Engineer: The target is the RNA polymerase sigma-70 factor from Hymenobacter, possibly just one domain: MPFAISSSDHHYLQALALSDEAAFDALFTRHYSGMVRYAKSLLPYPSDAAEDVTADVFCTLWTGRAHLAVQGSLASYLYTAVKHRVYDRLRQQRRTPLRFDEDEASALQPEFSYLEPDHLLSFQELNQQVLHLIDKLPDRTRTVFQLHREGNLTYEEIATLLAISINSVKTHMFRALRFLKSALHVSGVL

The starting minibinder is: MTPAERRFQREYRRFLRIVGASDTDNVDRAAREVIAAAREVLTPGVLAFFVFLVSFLQDFAAVDHQ

In silico complex, binder last:
């Protein structure tokens, strides 16, 4: 499932402190793909560094599980750790991570094929179309959208993580939702 | 189709229509009704996915009121 339902952070932190491998595996399964996707959005070229960085974050989480001091949400902790490890890696290689540009969101316009009105989409077909349309979002808007929907980050947490204003986060979310709704409407889904 | 499957298809079409019309007064009730209908015809794994999709689509109803 591309967008998992959130779970109580206190439950996971308590279970991790007790060396509960099933809780760790569940947390890994829930967040791994989104964290890799976020790491890739920061990297200036295709590489498998995103997977390595993400695996390192989970290794550190497990190793230090008895002494975790998480101030915000667990999702915010994990995504911040990914960001810092990517930045450290690129700094050691003297490379610049991809930066978020607040003004990019204004260029969003939908493009898609028209579907005939008499075709009824099943919810499985709707899901595939939604995933396809998410891939058509501008990179920065897609990052904000996926951090919120897949990563379960609040708008404030996203603003902090990306070093942009909360109003910019809201603008990206609004434009993502409007684009997706408009595209689904023209395709005959809505 | 079974009667439960017919109810699910009916509630699903109704939910999509309510979302598409940005009918914020009815969208939450429509979401609950389609999930209730889906529970009678979908396996637990597929149902969890469907619930996520419904939650995602509910957000569309509010977008025209921003």
């Amino acid at each position: 499932m591309p967008f998992a339902i959130s779970s109580s952070d206190h439950h996971y932190l308590q279970a991790l402190a007790l060396s509960d491998e099933a809780a760790f595996d569940a947390l890994f399964t829930r967040h791994y793909s989104g964290m890799v996707r976020y790491a890739k959005s920061l990297l200036p070229y295709p590489s498998d560094a995103a997977e390595d960085v993400t695996a390192d974050v989970f290794c550190t989480l497990w190793t230090g599980r008895a002494h975790l001091a998480v101030q915000g949400s667990l999702a915010s902790y994990l995504y911040t750790a990914v960001k810092h490890r990517v930045y450290d890696r690129l700094r050691q290689q003297r490379r610049t991570p991809l930066r978020f540009d607040e003004d990019e969101a204004s260029a969003l316009q939908p493009e898609f094929s028209y579907l005939e009105p008499d075709h009824l989409l099943s919810f499985q077909e709707l899901n595939q179309q939604v995933l396809h349309l998410i891939d058509k979002l501008p990179d920065r808007t897609r990052t904000v959208f996926q951090l919120h929907r897949e990563g379960n980050l609040t708008y404030e947490e996203i603003a902090t993580l990306l070093a942009i204003s909360i109003n910019s986060v809201k603008t990206h979310m609004f434009r993502a939702l409007r684009f997706l709704k408009s595209a689904l409407h023209v395709s005959g889904v809505l | 189709m079974t009667p439960a499957e017919r109810r699910f298809q009916r509630e699903y079409r109704r939910f999509l229509r309510i979302v598409g019309a940005s009918d914020t007064d009815n969208v939450d009730r429509a979401a609950r009704e389609v999930i209730a209908a889906a529970r009678e015809v979908l396996t637990p794994g597929v149902l969890a996915f469907f619930v996520f999709l419904v939650s995602f689509l509910q957000d569309f109803a509010a977008v025209d009121h921003q």

Analyst: The structures and binding effects are all predicted rather than measured, so they may be mistaken.

Engineer: Is L57Y predicted to make this binder stickier to the target?

Analyst: No, less sticky. Leu57, in the binder's third helix, only grazes target Leu126 and Leu184, and with tyrosine no reliable bound arrangement emerges. The larger, hydroxyl-bearing ring may fit poorly beside those leucines. The starting design remains the baseline.

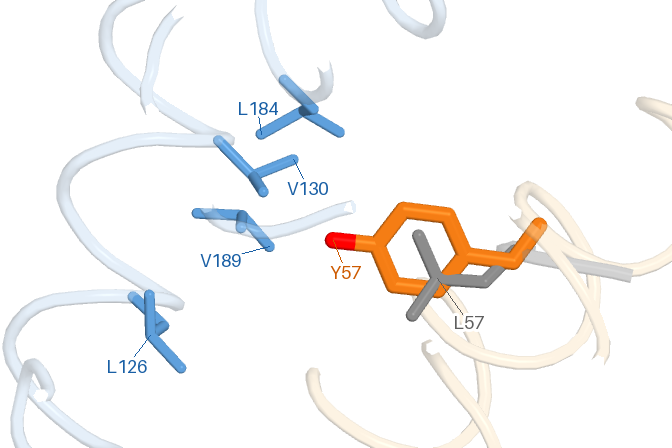
L57Y with target Leu126, Val130, Leu184 and Val189, showing the old side chain in gray, the new one in orange and target residues in blue. Throughout, dashed lines are the polar contacts of just the one model drawn; some don't hold up in repeat predictions, and the text doesn't count them.

Engineer: Does V19W strengthen the binder's modelled hold on the target?

Analyst: No, predicted binding gets weaker. Val19, in the binder's first helix, rests against target Leu190, while the mutant cannot be placed with confidence. Tryptophan is also hydrophobic, so its bulk is the likelier problem. Valine stays.

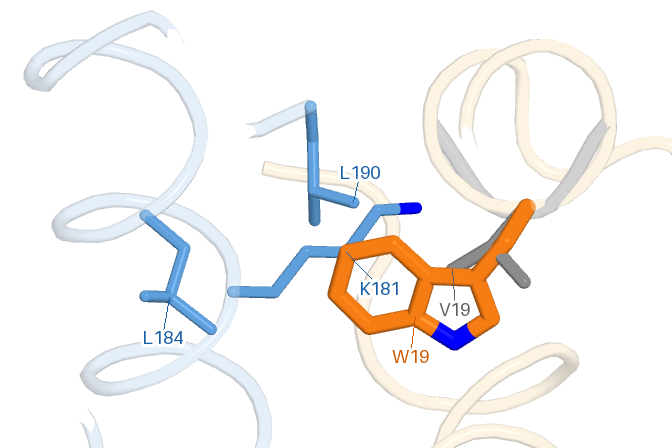
V19W laid onto the baseline's pose, with target Lys181, Leu184 and Leu190.

Engineer: Tell me if L16S compromises predicted binding.

Analyst: Yes, it does. The binder's Leu16, also in the first helix, leans on target Leu190, and the mutant has no dependable docked structure. Small, polar serine probably cannot supply that greasy contact, so leucine is kept.

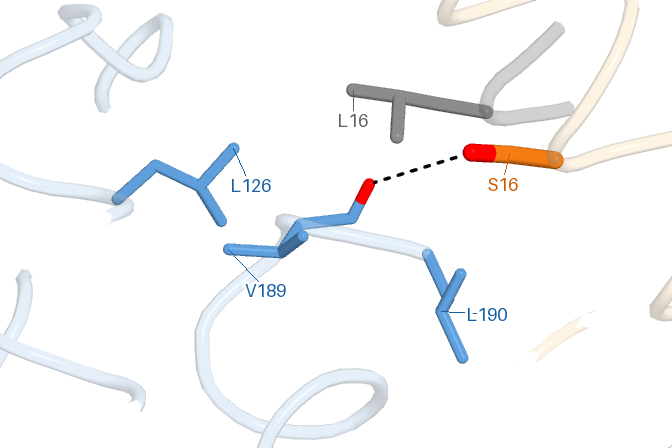
L16S with target Leu126, Val189 and Leu190.

Engineer: Is this a worse binder than the baseline after F56L?

Analyst: No, it is predicted to bind better. Phe56, in the binder's third helix, meets target Val130, Phe145, Arg149 and Leu180. Leucine retains Phe145 and Arg149, and binder Phe60 now reaches target Leu190. A smaller hydrophobic side chain may let the helix settle more comfortably. This mutant becomes the baseline.

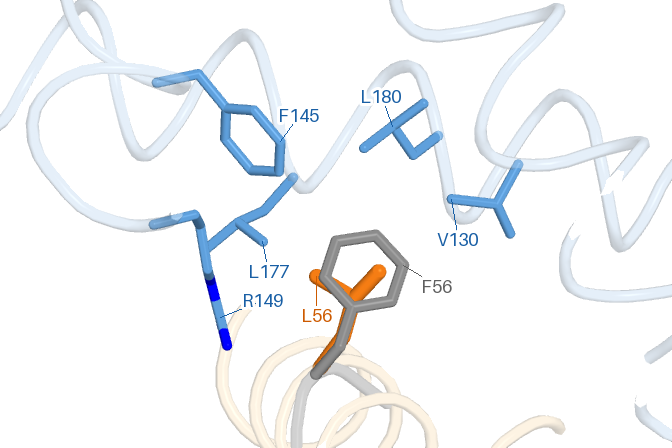
F56L with target Val130, Phe145, Arg149, Leu177 and Leu180.

Engineer: Does S55A make the binder stickier?

Analyst: No, it is computed to be less sticky. At this third-helix position, serine and alanine both just brush target Arg149, so the contacts don't explain the drop. Losing a hydroxyl near that charge might matter. Serine stays.

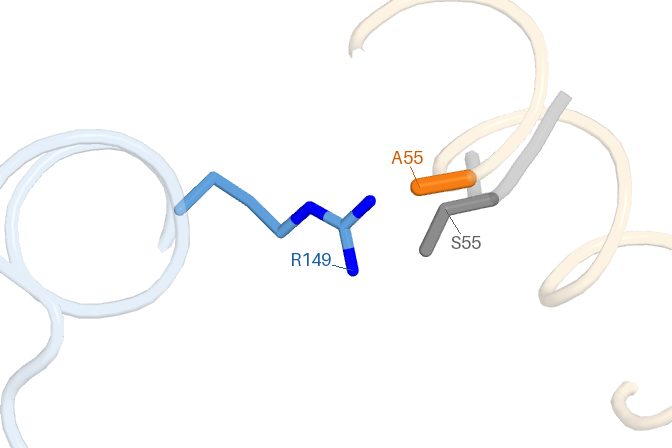
S55A with target Arg149.

Engineer: Does L57Q strengthen how the binder holds on?

Analyst: No, predicted binding gets far weaker. Binder Leu57 skims target Leu126, whereas glutamine lies against target Leu190. Binder Phe49 picks up target Leu126 and Val130, but binder Val19 leaves target Leu190, binder Leu53 leaves target Phe123, and binder Ser22 loses its hydrogen bond to target Lys181. Since tyrosine also does worse, this spot seems to suit a moderately sized nonpolar residue. Leucine remains.

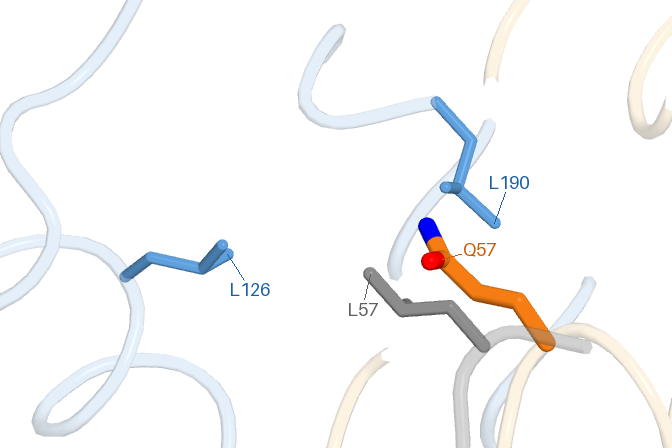
L57Q with target Leu126 and Leu190.

Engineer: Tell me if F60K compromises binding.

Analyst: Yes, predicted binding is severely compromised. Phe60, in the binder's third helix, nestles among target Leu177, Leu180, Lys181, Leu184 and Leu190, and its backbone hydrogen-bonds to that lysine. The mutant yields no trustworthy complex. A positive charge is probably unwelcome among leucines and beside another lysine. The baseline is unchanged.

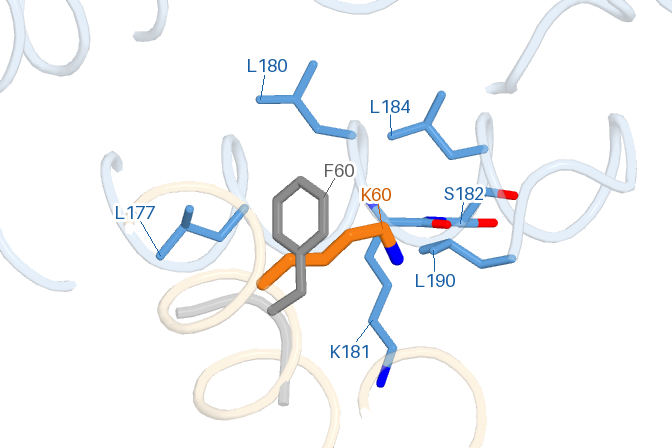
F60K laid onto the baseline's pose, with target Leu177, Leu180, Lys181, Leu184 and Leu190.

Engineer: After S55Q, is the binder worse than the baseline?

Analyst: Yes, it is expected to bind worse. Like serine, glutamine makes only glancing contact with target Arg149, but neighboring binder Leu56 loses its packing against that arginine. The longer side chain may disturb the local fit, and the replacement is dropped.

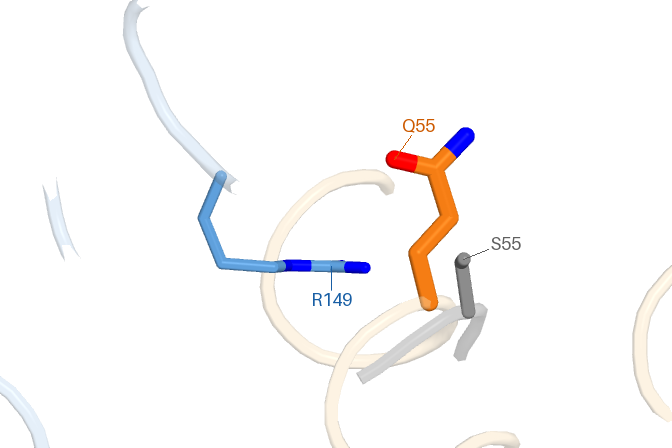
S55Q with target Arg149.

Engineer: Does L16V make it stickier to the target?

Analyst: No, far less sticky in the prediction. In this baseline, binder Leu16 lightly touches target Leu126, Val189 and Leu190. Valine presses on Leu190, but the binder shifts. Its Val19 and Leu53 part from target Leu190 and Phe123 respectively, and its Ser22 no longer hydrogen-bonds to target Lys181. Taken with the serine mutant, this suggests that leucine's reach matters here, and valine is also a poorer helix former. Leucine stays.

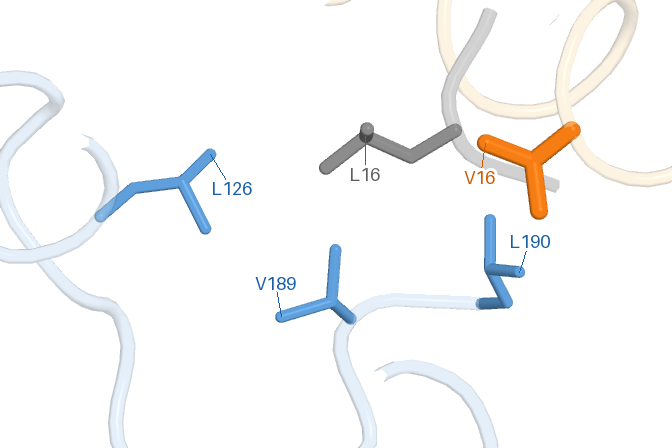
L16V with target Leu126, Val189 and Leu190.

Engineer: Does F49T strengthen the binder's grip?

Analyst: Yes, it strengthens predicted binding. Phe49, in the binder's third helix, only skirts target Phe123 and Asn127 in the baseline. Threonine keeps a faint touch on Asn127, and binder Leu53 now settles against that asparagine. Removing a large, little-used ring may let the helix seat better. The baseline now carries F49T/F56L.

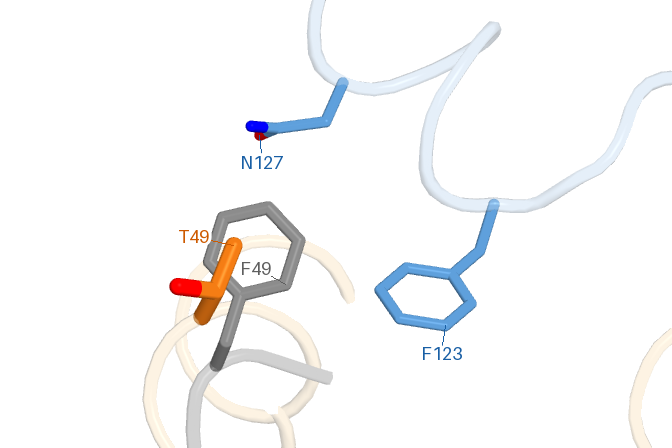
F49T with target Phe123 and Asn127.

Engineer: Tell me whether L53E compromises binding.

Analyst: Yes, modelled binding suffers. Leu53, in the binder's third helix, sits against target Phe123, Leu126 and Asn127. Glutamate keeps Phe123 and Leu126, but binder Phe8 loses its packing with target Phe123, as does binder Tyr12 with target Ser122. A charge against this largely nonpolar patch is probably costly. Leucine is retained.

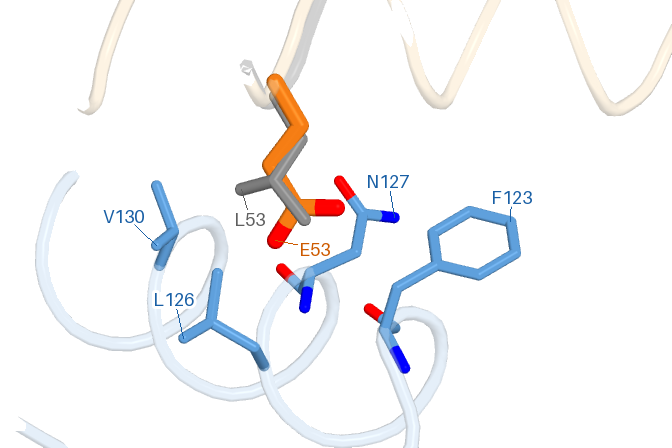
L53E with target Phe123, Leu126, Asn127 and Val130.

Engineer: Does Y12H leave a worse binder than the baseline?

Analyst: Yes, it is predicted to bind worse. Tyr12, in the binder's first helix, lies along target Leu120, Ser122 and Phe123 and hydrogen-bonds to the backbone of target Leu121 and Phe123. Histidine keeps only the packing with Phe123, although binder Leu16 gains target Leu126. The shorter side chain presumably cannot reach the backbone as tyrosine does. Tyrosine stays.

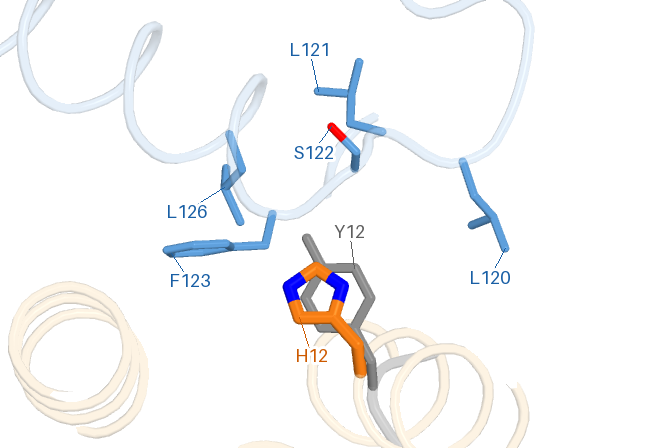
Y12H with target Leu120, Leu121, Ser122, Phe123 and Leu126.

Engineer: Does F60I make this binder stickier?

Analyst: Yes, it is computed to be stickier. Isoleucine still packs with target Leu180 and Lys181, but gives up phenylalanine's contacts with target Leu177, Leu184 and Leu190, along with the backbone hydrogen bond. Meanwhile, binder Tyr12 gains a hydrogen bond to the backbone of target Ser122, and binder Asp64 forms a salt bridge with target Arg178. Unlike lysine, isoleucine keeps the site nonpolar, and its compactness may allow those polar contacts. The baseline becomes F49T/F56L/F60I.

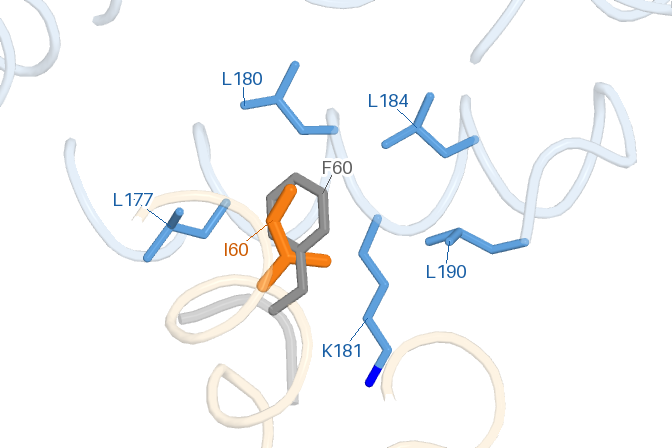
F60I with target Leu177, Leu180, Lys181, Leu184 and Leu190.

Engineer: Does V46E strengthen its hold on the target?

Analyst: No, predicted binding stays roughly where it was. Val46, in the binder's third helix, rests on target Phe123, and so does glutamate. Its methylene groups may supply the contact while the charge faces water. The baseline keeps valine.

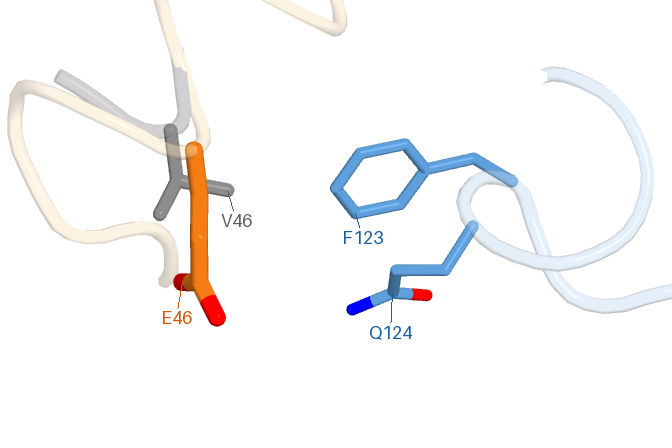
V46E with target Phe123 and Gln124.

Engineer: Tell me if S55D compromises binding.

Analyst: No, predicted binding is intact, at about the same level. In this baseline, binder Ser55 hydrogen-bonds to target Arg149, which aspartate scarcely contacts. Attraction between the opposite charges may offset the lost bond. The replacement is not carried forward.

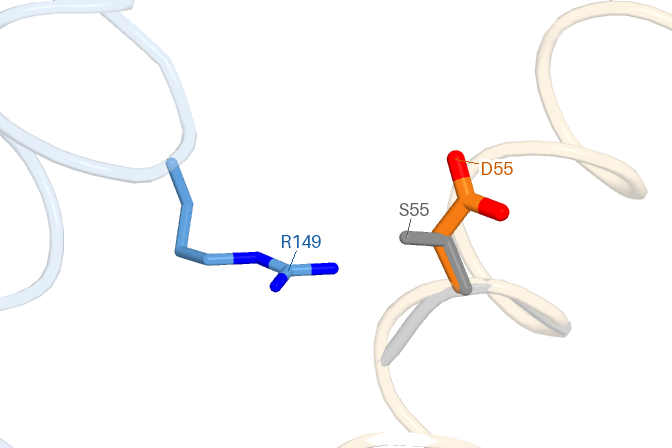
S55D with target Arg149.

Engineer: Which design ranks highest overall?

Analyst: The F49T/F56L/F60I mutant, which has a confidently modelled interface and is predicted to bind far better than the start. Its sequence is: MTPAERRFQREYRRFLRIVGASDTDNVDRAAREVIAAAREVLTPGVLATFVFLVSLLQDIAAVDHQ

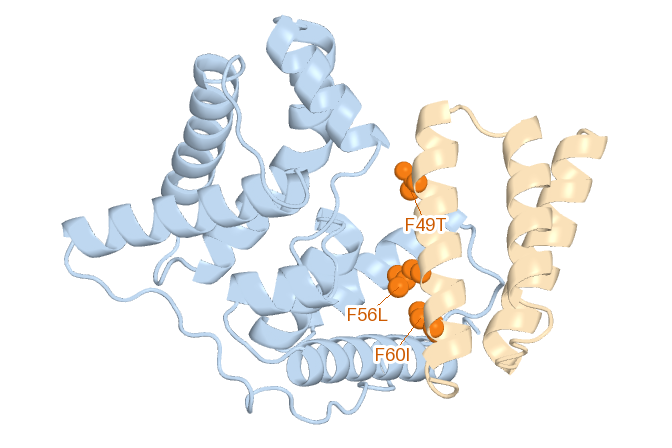
The whole final complex, with the target pale blue, the binder pale orange and the F49T/F56L/F60I side chains as orange spheres.

Engineer: What does this target want from a binder?

Analyst: The predictions favor nonpolar cover for target Phe123, supplied by binder Phe8, Tyr12, Leu42, Val46, Phe50 and Leu53, with the tyrosine also bonding to the target's backbone. At binder positions 56 and 60, which face target Phe145, Arg149, Leu180 and Lys181, they prefer leucine and isoleucine respectively to phenylalanine, and threonine likewise outranks it at 49. They also favor keeping binder Leu16, Val19 and Leu57, even where the contacts look light.

The target's positive charges are met by salt bridges, from binder Asp59 to Arg149 and from binder Asp64 to Arg178 and Lys181, though no mutant tests those aspartates. A short polar side chain appears to suit binder position 55.

In the binder, the predictions argue against glutamate at 53, lysine at 60, tryptophan at 19, tyrosine or glutamine at 57, alanine or glutamine at 55, and shorter side chains at 12 and 16, while glutamate at 46 is tolerated.